# Antibody mutations against a bacterial DUF1292 domain-containing protein

Our target is a bacterial DUF1292 domain-containing protein: MAKKSKEQSFALCIENKECEDLEKRKIYRVLPDDEATQEGYLRIVDDSGEDYLYPESYFVLVELPREAQDALQIAS

Our starting antibody Fv, numbered sequentially along its heavy (H:) and light (L:) chains, is: VH: QVQLVQSGAEVKKPGASVKVSCKAFGYTFTFHRIHWVRQAPGQGLEWVGWIKPFSGKTNYAQKFQGRVTMTRDTSISTAYMELSRLRSDDTAVYYCAREGGSPSGLDIWGQGTMVTVSS VL: DIQMTQSPSSVSASVGDRVTIACRASESISNKLNWYQQRPGKAPQLLIYAASKLQSGVPSRFSGSGSGTDFTLTINSLQPEDFATYYCQQYYSSSWTFGGGTKLEIK

Predicted starting complex, target first:
């Protein structure tokens, strides 16, 4: 029985520049994309449920304990 | 310069398949979804579906489900659309188009590929 | 699928006129609507996104308005190069749909 979840990357939105599918102060799942990160972007599963690229500057990367992930319904 | 360049015109018989290519230039191919939109002669625009080059995930209009397959080759920045079991009403110009920043519209279009289906 | 109905299907106007094109969605799509221009023999070009935002490089005589189900594209001071067909398109649902188009003819 594997109880330990995979580590996940999360980002707190601090800027949305009127993006339709981002809300400030909301936490989003970050998908790994090294090429995007090297270019200054994060691959975010936004409010649409689909992944898009956003500037890294819109976010602060955060670590979430599993309990917080479950409460926010953001676990993958 | 940012552009999408499509393969050339095709003439097909009913029942055949066609595969149209769409090569991206001037931007990072995996950063944007690629849509396919067709236009029958004298008619309006009809959405066929999209592919995410990053993951290969696709989403097709219900009308084409089961007949269309969208793929990509990230090593050559190229998207493909294959339409099978062709019939005369599939005669159209097929466009690929890039979805711009999220979320915006289709900001870069290919030149179109005429596919003619006739017996 | 969300149906998009454009009216009129065609319109004739003179250079310098103001032209208004309507687009109606079969259900609310918030502001998730784009407008495209297609000149004869050319691929479509994005004019307006998010109902009212002007795409880079598009002349300011174009404007978009509306939300919910009713949307309008307006062209002020019509120019000869505006002879084209105009399409609305919703991206609210996962299945994108276009309106039937409005052909603008210059007298």
């Amino acid at each position: 029985m594997a109880k330990k979840s995979k580590e996940q990357s999360f980002a707190l939105c601090i800027e949305n520049k009127e993006c339709e599918d981002l809300e400030k102060r909301k936490i989003y799942r970050v998908l790994p994309d090294d090429e995007a990160t090297q270019e200054g972007y994060l691959r975010i599963v936004d409010d649409s449920g689909e992944d898009y690229l956003y500037p890294e500057s819109y976010f602060v990367l955060v670590e979430l304990p599993r309990e917080a992930q479950d409460a926010l319904q953001i676990a993958s | 310069q940012v552009q999408l360049v499509q393969s050339g015109a095709e003439v097909k018989k009913p029942g055949a398949s066609v595969k149209v290519s769409c090569k991206a230039f001037g931007y990072t191919f995996t950063f944007h979804r690629i849509h396919w939109v067709r236009q029958a002669p004298g008619q309006g625009l009809e959405w066929v579906g999209w592919i995410k080059p990053f993951s290969g995930k696709t989403n097709y209009a219900q009308k084409f489900q089961g007949r269309v397959t969208m793929t990509r080759d990230t090593s050559i920045s190229t998207a493909y659309m294959e339409l099978s079991r062709l019939r005369s009403d599939d005669t159209a110009v097929y466009y690929c188009a890039r979805e711009g920043g999220s979320p915006s519209g289709l900001d870069i279009w290919g030149q179109g590929t005429m596919v003619t289906v006739s017996s | 699928d969300i149906q998009m109905t454009q009216s009129p299907s065609s319109v004739s106007a003179s250079v310098g006129d103001r032209v208004t094109i309507a687009c109606r969605a079969s259900e609310s799509i918030s502001n998730k609507l784009n407008w495209y221009q297609q000149r004869p023999g050319k691929a479509p070009q994005l004019l307006i996104y998010a109902a009212s935002k002007l795409q880079s490089g598009v002349p300011s005589r174009f404007s978009g308005s509306g939300s919910g189900t009713d949307f309008t594209l307006t062209i002020n001071s019509l120019q000869p190069e505006d002879f084209a067909t105009y399409y609305c398109q919703q991206y609210y649902s996962s299945s994108w749909t276009f309106g039937g188009g409005t052909k603008l003819e210059i007298k």

Every structure and effect on binding here is a computed prediction, presumably reasonable but never measured.

## Valine in place of H:Thr30, leucine in place of L:Lys32

We begin with valine in place of H:Thr30, whose backbone hydrogen-bonds to target Arg43, and leucine in place of L:Lys32, which forms a salt bridge with target Asp21. The mutant scores far below the starting design, our baseline, and has no reliable pose. Losing the bridge may matter, but we cannot separate the mutations.

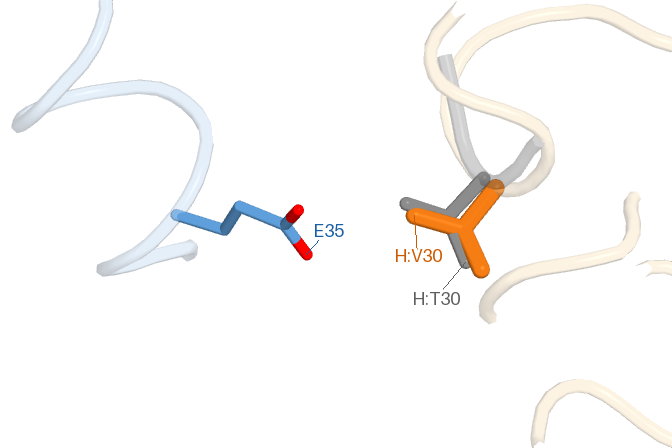
Valine in place of H:Thr30, overlaid on the earlier pose near Glu35, with the old side chain gray, the new orange and the target blue. Dashes in these pictures mark polar contacts in a single prediction; only those that persist from model to model count as bonds in the text.

## Arginine in place of both H:Phe31 and L:Lys53

Target residues carry no prefix: H:Phe31 lies against Glu35, Ala36, Glu39, Tyr41 and Leu53, while L:Lys53 pairs with Glu18. With arginine in place of both, we land far below the baseline. No dependable pose emerges to show us why.

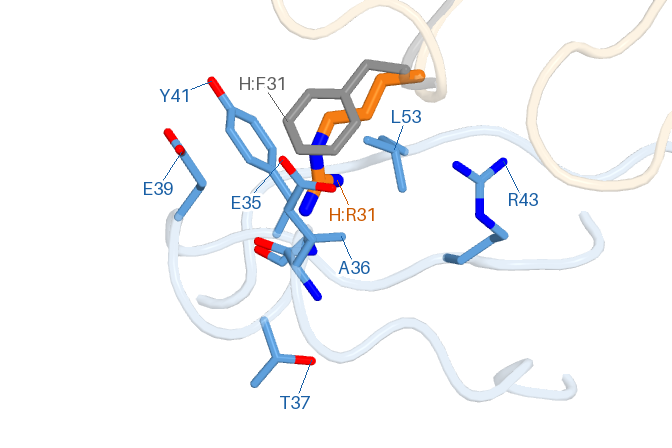
Arginine in place of H:Phe31, overlaid on the earlier pose near target Glu35, Ala36, Glu39 and Leu53.

## Arginine in place of H:Phe31

Now take arginine in place of H:Phe31 alone, facing that same patch. It too scores far below the baseline, without a convincing pose. Despite the nearby glutamates, this spot seems to prefer a nonpolar ring to a positive charge.

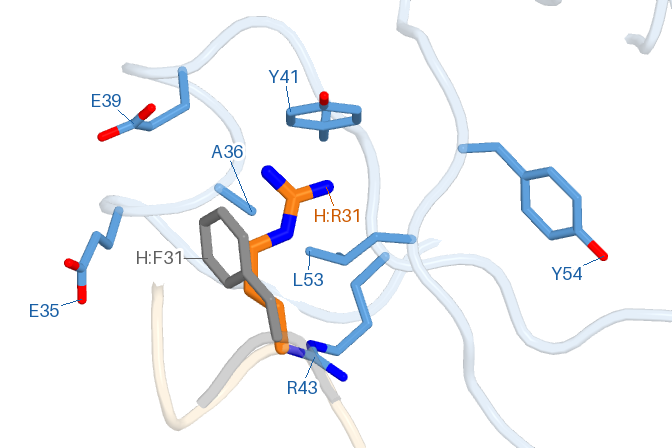
Arginine in place of H:Phe31, overlaid on the earlier pose near target Glu39, Tyr41 and Leu53.

## Proline in place of H:Ser102

In CDR-H3, H:Ser102 hydrogen-bonds to Tyr54. Proline in its place scores far above the baseline, and we carry it forward. Its ring rests against Tyr52 and Tyr54, while H:Arg33 gains packing with Tyr52 and H:Lys52 with Asp51. Proline often sits well against aromatic rings, and it may also stiffen the loop.

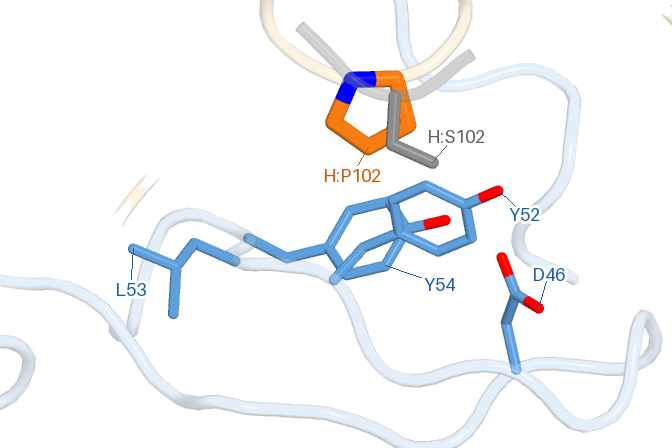
Proline in place of H:Ser102, with target Tyr52 and Tyr54.

## Lysine in place of H:Pro102

What about lysine in place of H:Pro102, against those two tyrosines? The mutant scores about level with the baseline, so proline stays. Lysine touches both rings and adds salt bridges to Asp21 and Asp46, which perhaps offset the loss of rigidity.

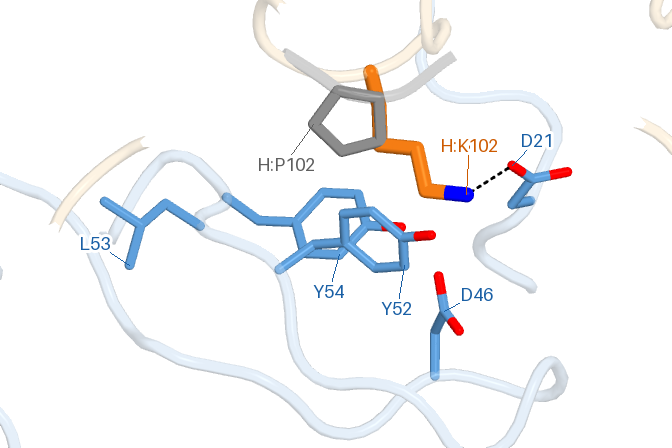
Lysine in place of H:Pro102, with target Asp21, Asp46, Tyr52 and Tyr54.

## Asparagine in place of H:Trp50

Over in CDR-H2, H:Trp50 leans on Glu50. Asparagine in its place scores below the baseline. It makes no lasting contact, and Glu50 loses its packing with H:Lys52 and its bridge to H:Lys57, though it gains a bridge to H:Arg33. The large indole probably helps organize this corner.

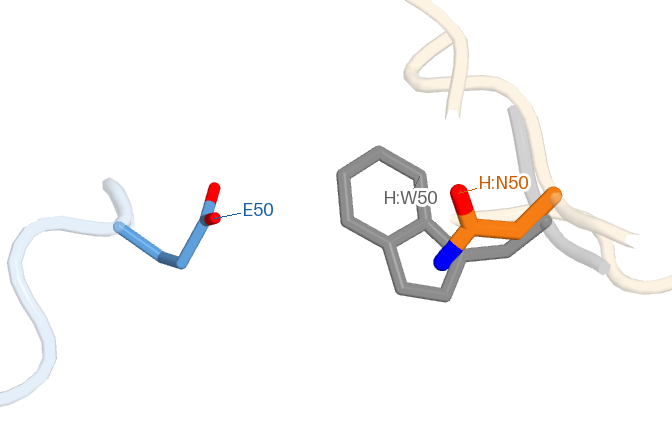
Asparagine in place of H:Trp50, with target Glu50.

## Serine in place of H:Phe54, glutamate in place of H:Lys57

Next comes serine in place of H:Phe54, which covers Asp33 and Arg43, with glutamate in place of H:Lys57, which bridges to Glu50. Together they score below the baseline. Serine only grazes the ring's former partners, glutamate finds no steady partner, and packing around Glu50 and Tyr52 thins despite new contacts nearby. Either lost bulk or reversed charge could contribute.

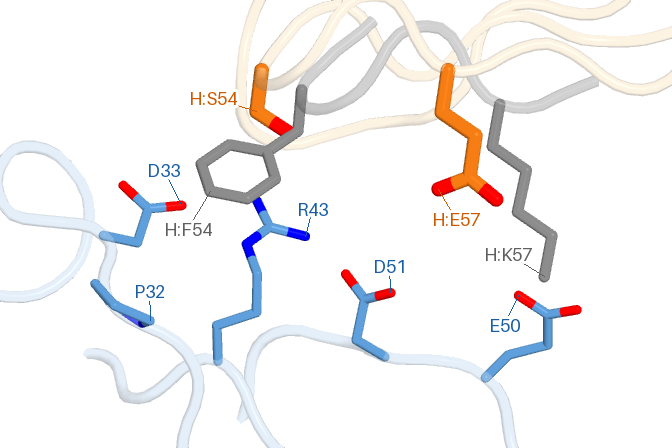
Serine in place of H:Phe54 and glutamate in place of H:Lys57, with target Asp33, Arg43 and Glu50.

## Arginine in place of H:Phe54

Staying over Asp33 and Arg43, we put arginine in place of H:Phe54. The result falls below the baseline. Arginine touches both, bridges to Asp33 and hydrogen-bonds to the Pro32 backbone. But it also brings positive charge close to Arg43, and H:Lys52 loses packing, costs that plausibly outweigh the new bonds.

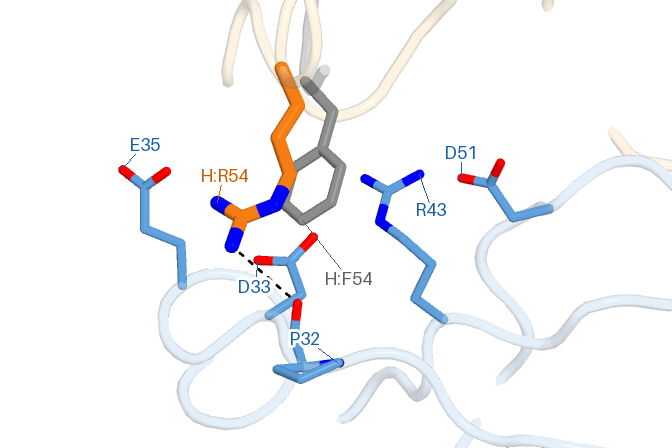
Arginine in place of H:Phe54, with target Pro32, Asp33 and Arg43.

## Valine in place of H:Pro102

Back at Tyr52 and Tyr54, we have valine in place of H:Pro102. This mutant scores far below the baseline. Valine keeps only Tyr52, suggesting that a branched side chain of similar size cannot reproduce proline's fit or backbone shape.

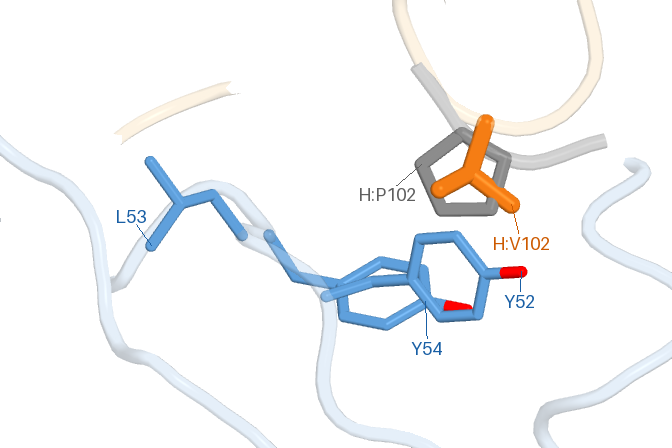
Valine in place of H:Pro102, with target Tyr52, Leu53 and Tyr54.

## Tryptophan in place of H:Phe31

In the current baseline, H:Phe31 touches Glu35, Ala36, Glu39 and Leu53. Tryptophan in its place scores far below that baseline, and the pose becomes uncertain. Being aromatic is apparently not enough; the double ring may be too large.

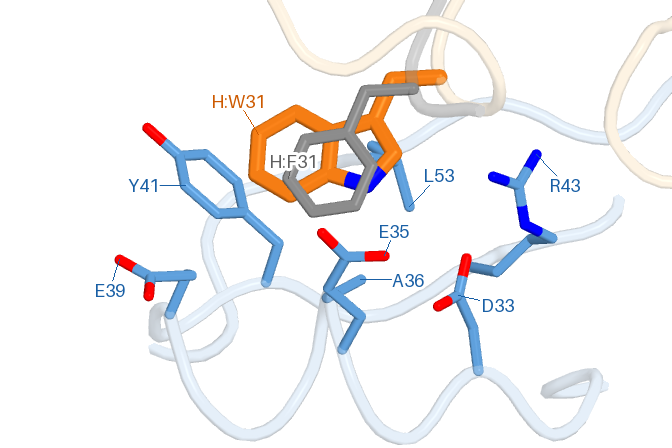
Tryptophan in place of H:Phe31, with target Glu35, Ala36, Glu39 and Leu53.

## Methionine in place of H:Phe31

Methionine in place of H:Phe31 offers the same patch a flexible, nonpolar chain. Again we end up far below the baseline, with no trustworthy pose. The likely lesson is that phenylalanine's flat shape matters along with its hydrophobicity.

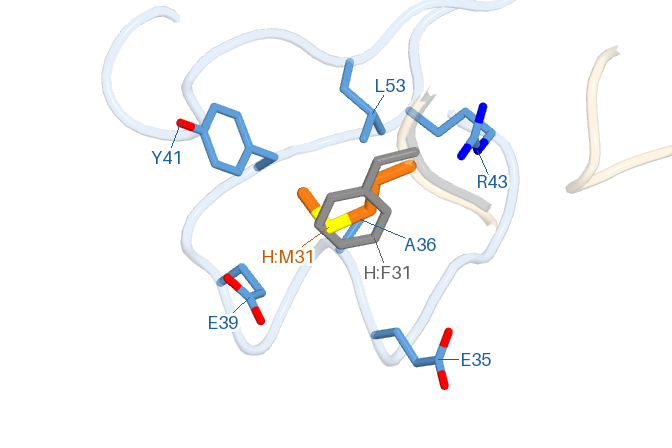
Methionine in place of H:Phe31, with target Glu35, Ala36, Glu39 and Leu53.

## Tryptophan in place of H:Phe31, tyrosine in place of H:Phe54

Here two rings change: tryptophan in place of H:Phe31, by Ala36 and Leu53, and tyrosine in place of H:Phe54, by Asp33 and Arg43. The pair scores far below the baseline and cannot be placed reliably. Since tryptophan alone does likewise, we learn little about tyrosine.

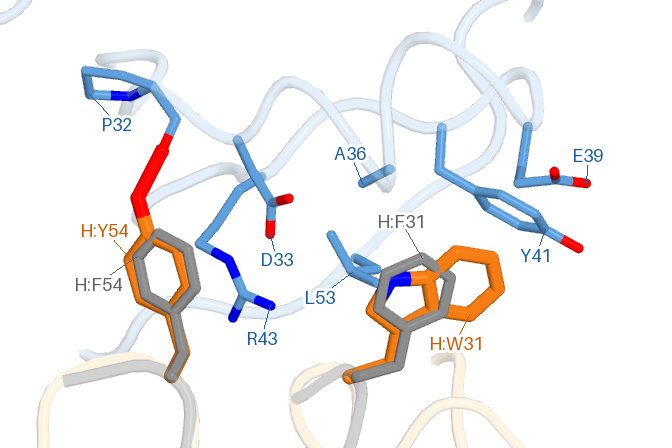
Tryptophan in place of H:Phe31 and tyrosine in place of H:Phe54, with target Asp33, Ala36, Arg43 and Leu53.

## Lysine in place of H:Arg33

H:Arg33, in CDR-H1, lies against Tyr52 and hydrogen-bonds to it. With lysine in its place, the mutant scores below the baseline. Both interactions survive, as does the charge, so the contacts leave this drop unexplained.

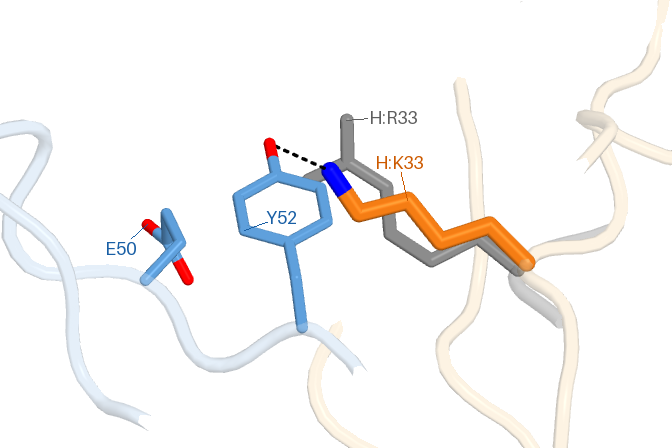
Lysine in place of H:Arg33, with target Glu50 and Tyr52.

## Serine in place of H:Phe54

Now serine in place of H:Phe54 comes alone, removing the ring over Asp33 and Arg43. It scores below the baseline. Serine merely brushes Arg43, and H:Lys52 loses its packing with Glu50. A new hydrogen bond from H:Thr30 to Glu35 apparently cannot make up for the missing surface.

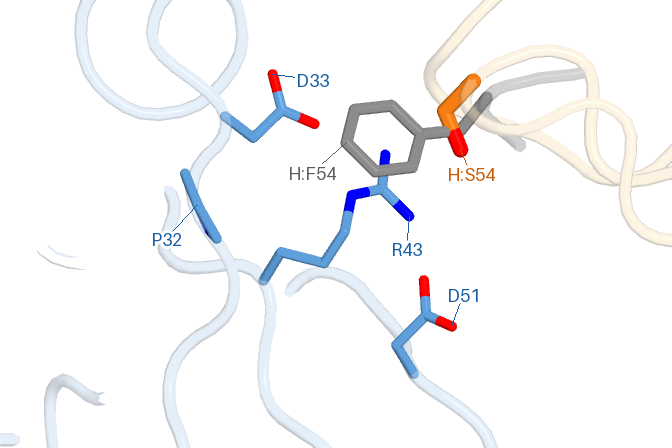
Serine in place of H:Phe54, with target Asp33 and Arg43.

## Leucine in place of H:Pro102

Leucine in place of H:Pro102 presents a larger nonpolar group to Tyr52 and Tyr54. This one comes in below the baseline. Leucine reaches Cys19 and Tyr54, leaving Tyr52 to H:Pro103. Losing proline's constraint may be the cost, and keeping Tyr54 may explain why it suffers less than valine.

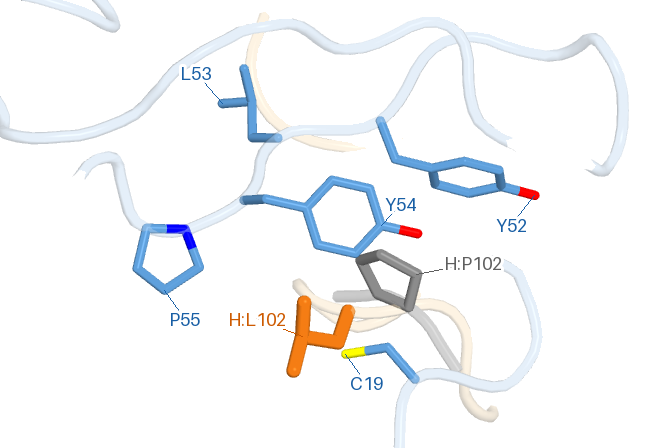
Leucine in place of H:Pro102, with target Cys19, Tyr52 and Tyr54.

## Isoleucine in place of H:Gly101, serine in place of L:Asn31

We combine isoleucine in place of H:Gly101, which has no stable target contact, with serine in place of L:Asn31, which hydrogen-bonds to Glu20. The mutant scores above the baseline, and both mutations carry forward.

Isoleucine settles against Tyr41 and Leu53, while serine hardly reaches Glu20. H:Pro102 trades Tyr52 for Cys19, and H:Pro103 meets Tyr52 and Tyr54. Added nonpolar packing is a plausible reason, but neither mutation is tested alone.

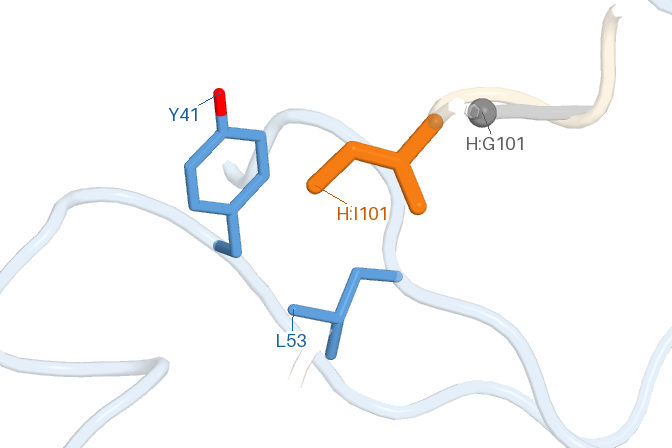
Isoleucine in place of H:Gly101, with target Tyr41 and Leu53.

## Aspartate in place of H:Arg33

Aspartate in place of H:Arg33 reverses the charge of a residue that touches and hydrogen-bonds to Tyr52. It scores above the baseline and becomes our new one.

Aspartate scarcely contacts Tyr52. H:Lys52 exchanges its salt bridges with Glu50 and Asp51 for a hydrogen bond to the Asp51 backbone, and H:Pro102 picks up Pro55. The benefit may come from these neighbors resettling, since aspartate's own contacts do not explain it.

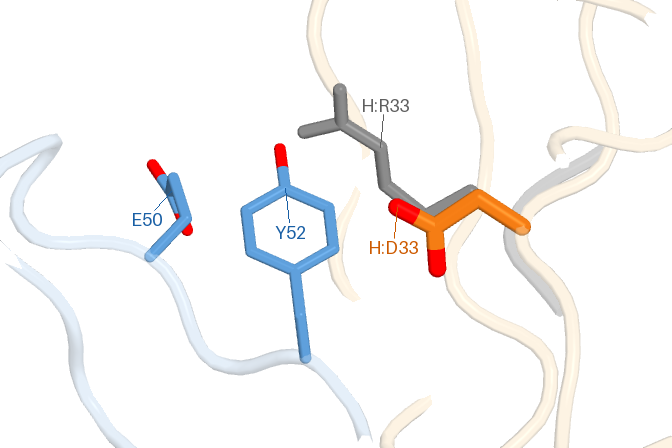
Aspartate in place of H:Arg33, with target Glu50 and Tyr52.

## Arginine in place of H:Lys52, aspartate in place of H:Phe54

Consider arginine in place of H:Lys52, which touches Glu50 and Asp51, with aspartate in place of H:Phe54, over Asp33 and Arg43. Together they score far below the baseline. Arginine bridges to Glu50 and Asp51 but approaches positive Arg43, the new aspartate sits near the target's negative Asp33, and H:Trp50 loses Glu50. Repulsion and lost packing probably contribute, in shares we cannot assign.

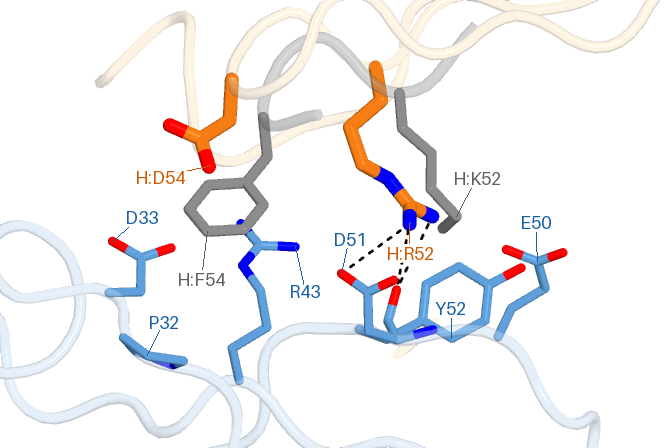
Arginine in place of H:Lys52 and aspartate in place of H:Phe54, with target Asp33, Arg43, Glu50 and Asp51.

## The resulting design and what this target wants

Our best design carries H:Asp33, H:Ile101, H:Pro102 and L:Ser31. It scores far above the start, with a confidently predicted interface.

Its sequence is: VH: QVQLVQSGAEVKKPGASVKVSCKAFGYTFTFHDIHWVRQAPGQGLEWVGWIKPFSGKTNYAQKFQGRVTMTRDTSISTAYMELSRLRSDDTAVYYCAREGIPPSGLDIWGQGTMVTVSS VL: DIQMTQSPSSVSASVGDRVTIACRASESISSKLNWYQQRPGKAPQLLIYAASKLQSGVPSRFSGSGSGTDFTLTINSLQPEDFATYYCQQYYSSSWTFGGGTKLEIK

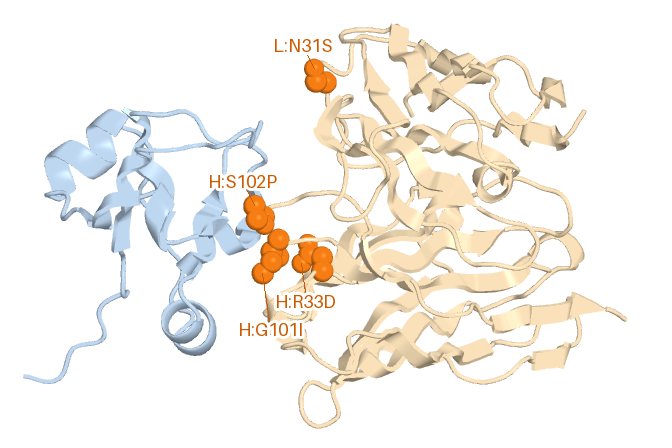
The whole final complex, with the target pale blue, the binder pale orange and side chains that differ from the start as orange spheres.

The predictions favor an interface carried mainly by the heavy chain. They want phenylalanine at H:31 against Ala36, Leu53 and the neighboring glutamates, phenylalanine at H:54 across target Asp33 and Arg43, and tryptophan at H:50 beside Glu50. In CDR-H3, they favor proline at H:102 against Tyr54, with lysine comparable where tested. The best design also covers Tyr41 and Leu53 with H:Ile101, and Tyr52 and Tyr54 with H:Pro103.

Around that core, H:Lys52, H:Lys57 and L:Lys32 meet acidic target residues, although none is varied alone. At H:33, aspartate is preferred to arginine in the final setting.

For predicted binding, avoid arginine, tryptophan or methionine at H:31, valine or leucine at H:102, lysine at H:33, and small or charged residues at H:54, where either charge finds a like charge nearby. Acidic as this surface is, the predictions reward well-fitted packing more consistently than extra salt bridges.